# Mutating a minibinder against a Gloeothece response regulator receiver protein

The target is a response regulator receiver protein from Gloeothece.

Target sequence: MDLNFATPVIQSKLSEESSILAIDDDEDNLIIISYVLSAMGYPFMTATRGDEGLLIAQNYQPSLILLDILLPGMNGFEVITHLKQNPSAKNIPIIAVTGLAFPEDKKRILEAGCEDYLSKPYLIRDLEILVNHHLDKNLSCSSSRILFKHKN

Starting binder: MSDLEEFLRAFIQADEVFKAIEDVGDDEFLEFRWRNANGRQRMILSKKRARRHAAIARRKLAELERQ

In silico complex, binder last:
């Protein structure tokens, strides 16, 4: 087993790499999500608080945010509001990954500005599908621009 | 060693390395890089987050070793 040494990064904005931020107050959930994201090949960041997650989004510009709505303190709806008001973060897609199960909650989540949602408990496969959908959509858009430019 | 065990050990190693970096506060972020069967892997965590993940990773590894 070979492990590379750590390389310190003291505030880096990596615009060329698809990184994912997971915000959930349950440390076990964050480990599971981190393992899935790592296995998919995505760099990951984690936060257990909404305010921590906002700071990370502002400073590191993730390509996708996985957000638990049920957070202590600043809840997930507040996090969404702050993200959508922040010029450096408002365009980052948000997938809600949450224990809120009622149809009214789903409507509220999507109306608040989340691109998608995933109810807890979830199958790892369903998380993978949603992550790839929202990140592959960006890649498909790039390919479409290339084709459009060529036809022009 | 299974892919899960290797992943959990990466958290522990990140915490050990991050502790040694004196000029970075607990809330500032560091990148830890490692390789596994899936290629180059990266995590971007504060010292505080890495410490918390490592504690959980140690517990999970102990549980797996008893099986």
């Amino acid at each position: 087993m070979d492990l590379n040494f750590a390389t310190p990064v003291i505030q880096s904005k990596l615009s060329e790499e698809s990184s994912i931020l997971a915000i959930d107050d349950d440390e076990d959930n964050l480990i599971i999500i981190s393992y899935v994201l790592s296995a998919m090949g995505y760099p990951f960041m984690t936060a257990t608080r909404g305010d921590e997650g906002l700071l990370i989004a502002q400073n590191y510009q993730p390509s996708l945010i996985l957000l638990d709505i049920l957070l202590p303190g600043m809840n997930g709806f507040e996090v969404i509001t702050h993200l959508k008001q922040n010029p450096s973060a408002k365009n980052i897609p948000i997938i809600a990954v949450t224990g809120l199960a009622f149809p009214e909650d789903k409507k509220r989540i999507l109306e608040a500005g989340c691109e998608d949602y995933l109810s807890k408990p979830y199958l790892i496969r369903d998380l993978e599908i949603l992550v790839n959908h929202h990140l592959d959509k960006n890649l498909s858009c790039s390919s479409s621009r290339i084709l459009f430019k060529h036809k022009n | 060693m299974s892919d899960l065990e290797e992943f959990l050990r990466a958290f522990i190693q990140a915490d050990e390395v991050f502790k040694a970096i004196e000029d970075v506060g607990d809330d500032e972020f560091l990148e830890f890089r490692w390789r596994n069967a899936n290629g180059r892997q990266r995590m971007i965590l504060s010292k505080k987050r890495a410490r918390r993940h490592a504690a959980i990773a140690r517990r999970k590894l102990a549980e797996l070793e008893r099986q």

All structures and outcomes described here are computed predictions, and none has been checked by experiment.

## Mutant 1: F7L, R52D, K60H

The combination of F7L, R52D and K60H is predicted to disfavor binding. In the binder's first helix, Phe7 lies against target Ser34, Tyr35, Ser38 and Phe44, whereas the smaller leucine reaches only the first two. In the second helix, Asp52 turns a salt bridge with target Glu27 into a meeting of like charges, and His60 reduces a salt bridge with target Asp28 to a hydrogen bond. Any of these could contribute. The starting design remains the running best.

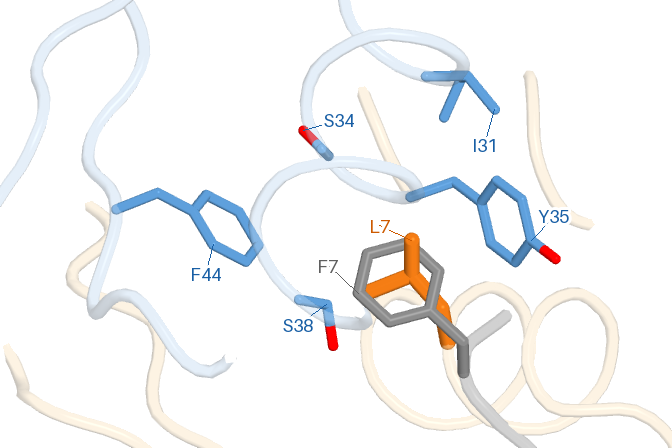
F7L beside target Ile31, Ser34, Tyr35, Ser38 and Phe44, with the old side chain gray, the new one orange and target residues blue. Here and below, any dashes link polar atoms that lie close in one sampled model; a bond that most other predictions lack is treated as absent in the text.

## Mutant 2: V24A, L45F, R52Q

The V24A, L45F, R52Q variant is predicted to be a much weaker binder than the running best. Binder loop position 24 has no lasting target contact, and strand position 45 only grazes target Thr46, before or after mutation. The clearest loss is the salt bridge to target Glu27, which neutral Gln52 cannot form, although effects on the binder's own fold may also matter.

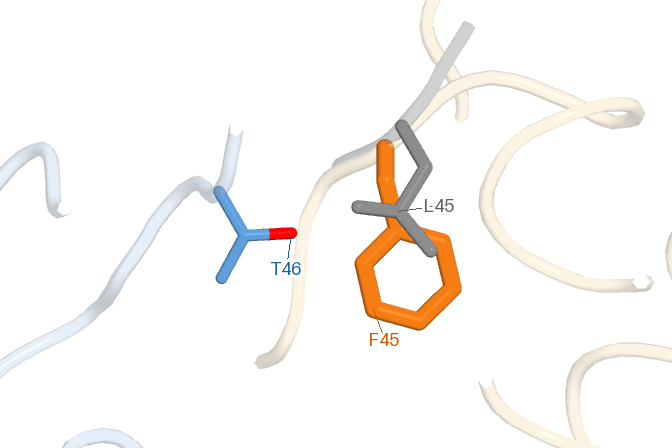
L45F near target Thr46.

## Mutant 3: V17F, L45F, I56L

With V17F, L45F and I56L, predicted binding goes down sharply. Yet all three binder residues gain contacts: Phe17 with target Asn4 and Phe5, Phe45 with target Phe44 and Thr46, and Leu56 with target Asp28 and Ile31. Binder His53 and Lys60 lose touch with that isoleucine, but the contacts hardly explain so large a decline. L45F, shared with the previous mutant, is a suspect but is never tested alone.

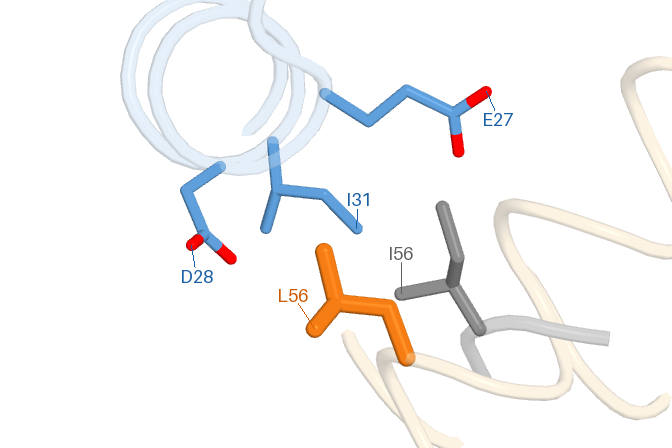
I56L with target Glu27, Asp28 and Ile31.

## Mutant 4: R33Y, R42K, R49A

The model output for R33Y, R42K and R49A is impaired binding. Binder Lys42 preserves the salt bridge to target Glu17, and position 33 has little contact to lose. Ala49, in the second helix, gives up both a salt bridge to target Glu27 and contact with Thr48, a plausible cost. A backbone hydrogen bond between binder Glu31 and target Thr7 also disappears.

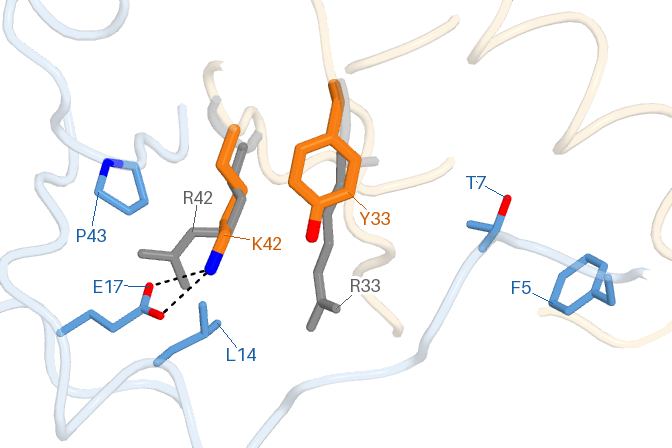
R42K and R33Y with target Phe5, Thr7, Leu14, Glu17 and Pro43.

## Mutant 5: L4F, L30R, I56A

Introduced together, L4F, L30R and I56A are a predicted improvement for binding. Binder Leu4 touches only target Tyr35, while the larger Phe4 also covers Ile31 and Ile32, plausibly burying more of this hydrophobic helix face. The binder shifts on the target: position 30 moves from target Pro8 to Ile10, and the shortened residue 56 from target Glu27 to Ile31. The credit cannot be divided, and all three mutations enter the new running best.

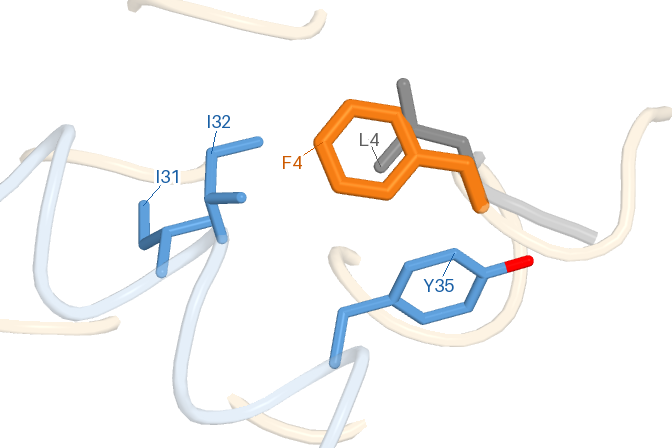
L4F with target Ile31, Ile32 and Tyr35, the old binder superimposed on the new pose.

## Mutant 6: L8A, F11M, A56T

The set L8A, F11M and A56T disfavors binding in the prediction. In the binder's first helix, Ala8 no longer reaches target Ile31, and flexible Met11 loses the contact that phenylalanine makes with target Phe44. Binder Thr56 adds a contact with target Glu27, but this apparently cannot make up for the thinner hydrophobic cover.

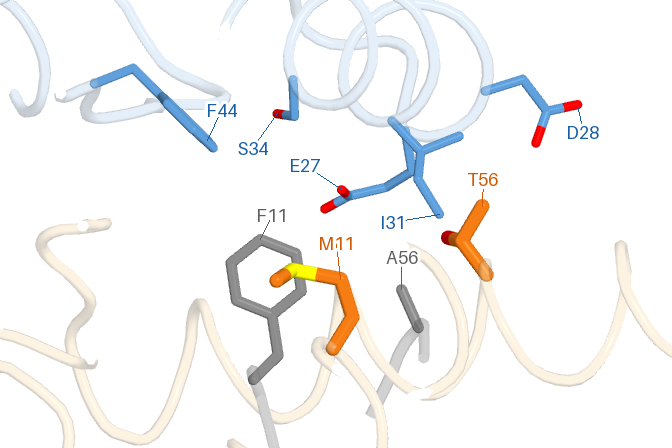
A56T and F11M with target Glu27, Asp28, Ile31, Ser34 and Phe44.

## Mutant 7: Q13H, F32L, I44Q

The Q13H, F32L, I44Q variant is expected to bind far more weakly than the running best. Binder Gln44 keeps its backbone hydrogen bond with target Phe44 but loses Pro43, and its polar amide is probably a poor partner for target Val9 and Met45. Binder residues 13 and 32 both leave target Pro8, meeting Met1 and Ala6 respectively.

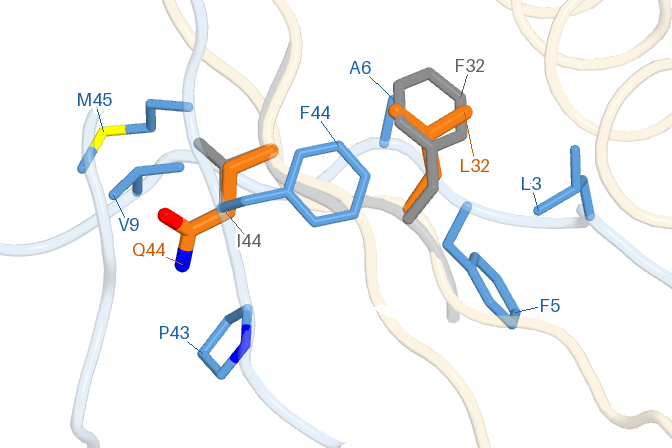
I44Q and F32L with target Val9, Pro43, Met45 and nearby residues, the old binder superimposed on the new pose.

## Mutant 8: E31G, K48L, R49K

With E31G, K48L and R49K, predicted binding falls steeply, and the binder cannot be placed reliably. Only the old contacts can therefore guide interpretation. Binder Glu31 hydrogen-bonds to target Gln11 and Ser15, and glycine may loosen its strand. Binder Lys48 forms a salt bridge with target Glu52, which leucine cannot do, while Arg49 engages both target Glu27 and Thr46.

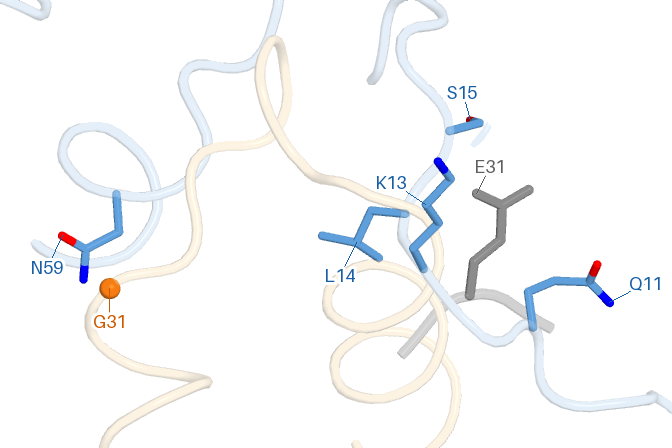
E31G near target Gln11, Lys13, Leu14, Ser15 and Asn59, the mutant superimposed on the earlier pose.

## Mutant 9: F7D, I44L, A56Q

For F7D, I44L and A56Q, the model gives severely impaired binding and no dependable arrangement of the complex. Asp7 puts a charge where the binder's ring rests against target Tyr35 and Phe44, a likely penalty. Binder Gln56 brings a larger, polar group toward target Ile31. The cost of the conservative strand mutation I44L cannot be separated from these.

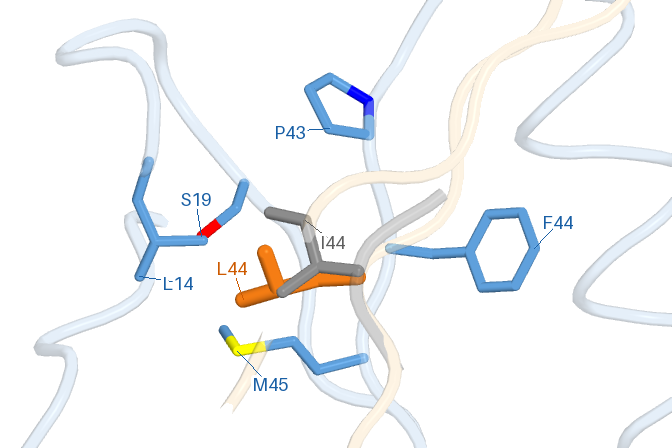
I44L near target Leu14, Ser19, Pro43, Phe44 and Met45, the mutant superimposed on the earlier pose.

## Mutant 10: L8W, E31L, A57M

Together, L8W, E31L and A57M are a major predicted setback, again leaving the binder's position uncertain. Binder Trp8 and Met57 both add bulk near target Ile31 and may crowd it. Binder Leu31 has no side-chain group that can hydrogen-bond to target Ser15.

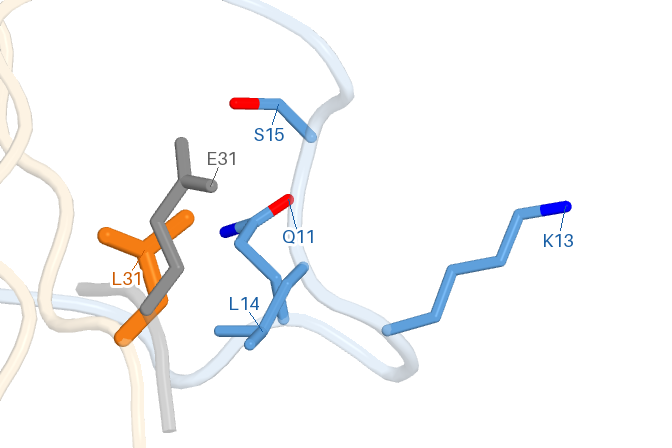
E31L near target Gln11, Lys13, Leu14 and Ser15, the mutant superimposed on the earlier pose.

## Mutant 11: A10S, D27E, F29L

The mutations A10S, D27E and F29L have a roughly neutral influence on predicted binding. Binder positions 10 and 27 scarcely reach the target to begin with. On the first strand, Leu29 retains target Tyr60 but gives up Met45 and Ile56, suggesting that a ring is not essential here. The running best is unchanged.

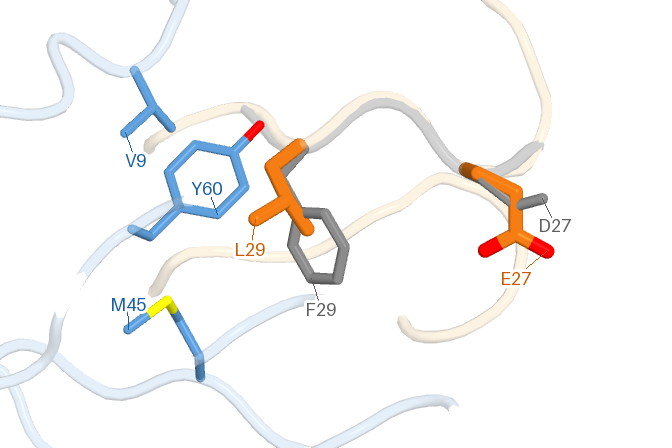
F29L and D27E with target Val9, Met45 and Tyr60, the old binder superimposed on the new pose.

## Mutant 12: F32N, R42H, R49K

The F32N, R42H, R49K variant is modelled as a much weaker binder than the running best. Polar Asn32 trades the binder's hydrophobic contact with target Pro8 and Ile10 for a backbone bond to Phe5. Binder His42 offers target Glu17 a hydrogen bond instead of a salt bridge. Binder Lys49 turns to target Glu52, abandoning Glu27 and Thr46, so positive charge alone seems not to replace arginine's branched hydrogen-bonding group.

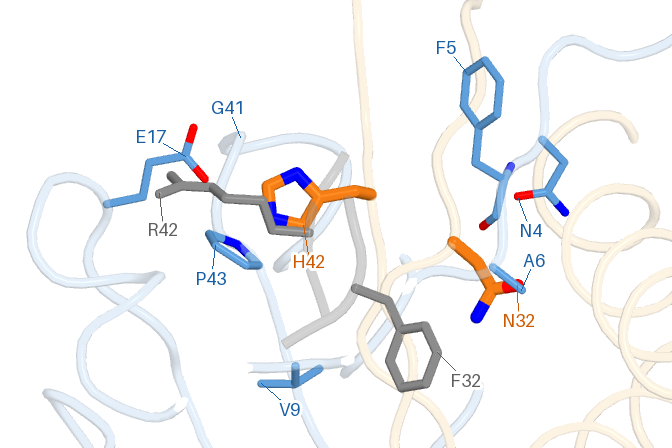
R42H and F32N with target Phe5, Glu17, Pro43 and nearby residues.

## Mutant 13: R35M, A37M, R49Y

With R35M, A37M and R49Y, predicted binding drops a long way. Binder Met35 loses a backbone bond to target Ala6, and loop position 37 stays clear of the target. Binder Tyr49 loses the Glu27 salt bridge and only brushes target Thr46. The pose shifts, and binder Phe7 and Phe11 both leave target Phe44, so the damage appears to spread beyond the mutated sites.

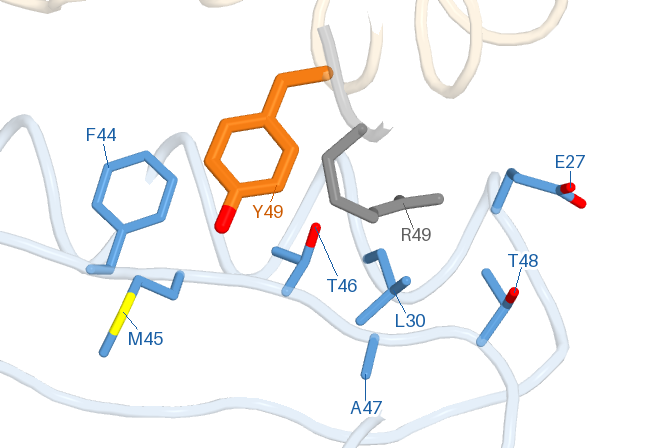
R49Y with target Glu27, Thr46 and nearby residues.

## Mutant 14: E31H, W34M, R49I

The model output for E31H, W34M and R49I is strongly impaired binding. The binder moves, and the backbone of residue 31 pairs with target Thr7 instead of Gln11. Binder Met34 loses the contact that tryptophan makes with target Pro8. Nonpolar Ile49 sits against target Glu52 and supplies none of arginine's bonds to Glu27 and Thr46, a loss that recurs among the weaker mutants.

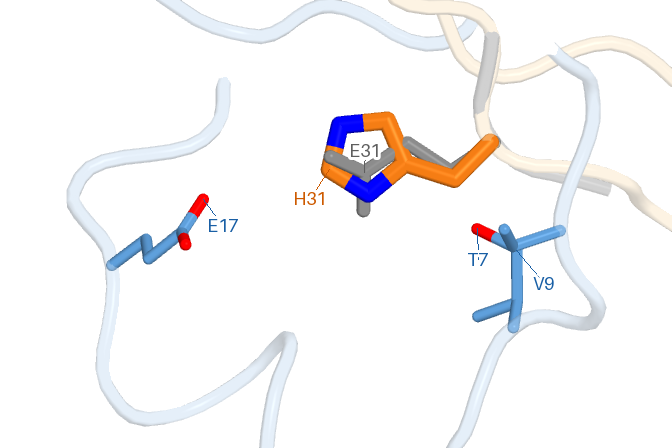
E31H with target Thr7, Val9 and Glu17, the old binder superimposed on the new pose.

## Mutant 15: R33N, R35K, R42F

Introduced into this binder, R33N, R35K and R42F are a setback for predicted binding. On the binder's first strand, Asn33 keeps the backbone bond to target Val9 but loses Gln11, and Lys35 loses the backbone bond to target Ala6. Binder Phe42 retains target Pro43 while giving up Glu17 and Gly41. Which loss matters most is unresolved.

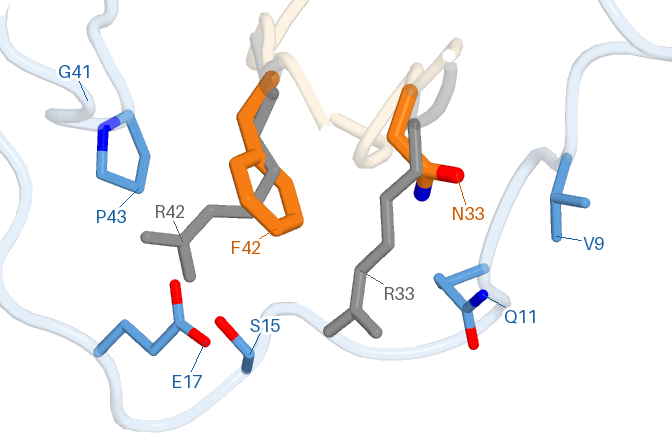
R42F and R33N with target Val9, Gln11, Glu17, Pro43 and nearby residues.

## Mutant 16: F29M, Q41R, R42V

The combination of F29M, Q41R and R42V is predicted to favor binding. Binder Met29 keeps target Met45 and Tyr60, loses Ile56, and gains both side-chain contact and a backbone bond with Val9. Binder Arg41 lies along target Ser38 and hydrogen-bonds to its backbone, where glutamine offers only a hydrogen bond. Val42, whose branched side chain suits a strand, keeps target Pro43, so the lost Glu17 salt bridge appears dispensable. All three mutations pass into the running best.

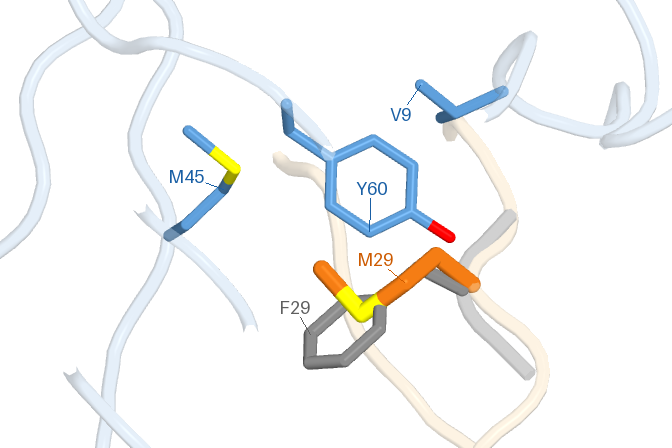
F29M with target Val9, Met45 and Tyr60, the old binder superimposed on the new pose.

## Mutant 17: E31Y, F32Y, V42I

The E31Y, F32Y, V42I variant is a weaker binder than the running best in the prediction. Binder Tyr31 removes a like-charge approach to target Glu17 and switches its backbone partner from Thr7 to Gln11. Binder residue 32 moves from target Leu3 and Ala6 to Pro8 and Ile10, while Ile42 keeps Pro43. The altered strand pairing may be costly, but the contacts offer no clear explanation.

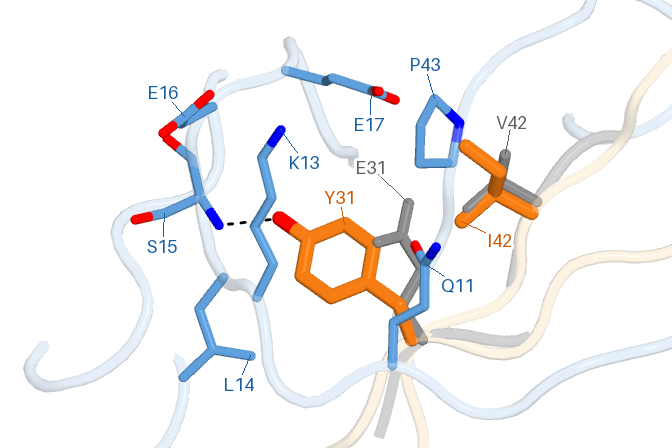
E31Y and V42I with target Gln11, Leu14, Glu17, Pro43 and nearby residues, the old binder superimposed on the new pose.

## The final design and what the target favors

The best design overall is mutant 16, carrying L4F, F29M, L30R, Q41R, R42V and I56A. It is predicted to bind far better than the starting design, with a confidently modelled interface.

Final sequence: MSDFEEFLRAFIQADEVFKAIEDVGDDEMREFRWRNANGRRVMILSKKRARRHAAAARRKLAELERQ

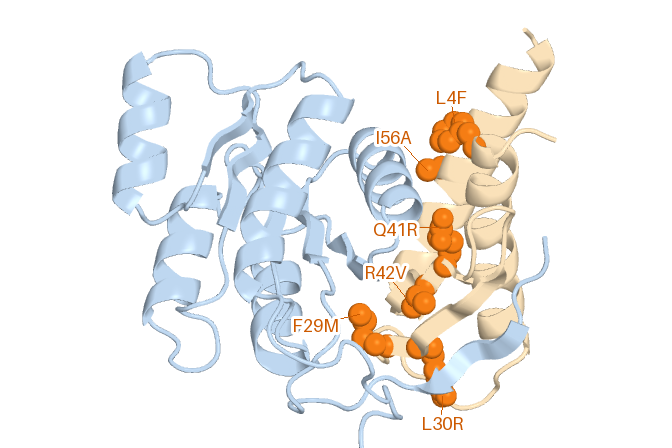
The final complex, with the target pale blue, the binder pale orange and side chains that differ from the start as orange spheres.

Because every mutation arrives with two others, preferences at single positions are inferences. The predictions favor hydrophobic cover over target Ile31, Tyr35 and Phe44, supplied by phenylalanines at binder positions 4, 7 and 11, leucine at 8 and a small alanine at 56. They also favor two backbone pairings: binder residues 29 to 33 along target Asn4 to Val9, and binder Ile44 against target Phe44. Around these, the favored binder residues are nonpolar at 29, 32, 34 and 44, with arginine at 41 beside target Ser38 and valine at 42 against target Pro43.

In the binder's second helix, the predictions favor Arg49 linking target Glu27 and Thr46, with His53 also bonding to Thr46. Every mutant that replaces Arg49 fares worse, even with lysine. The changes to avoid, on this evidence, are negative charge facing target Glu27, polar residues at the hydrophobic positions, and either extra bulk or lost reach beside target Ile31.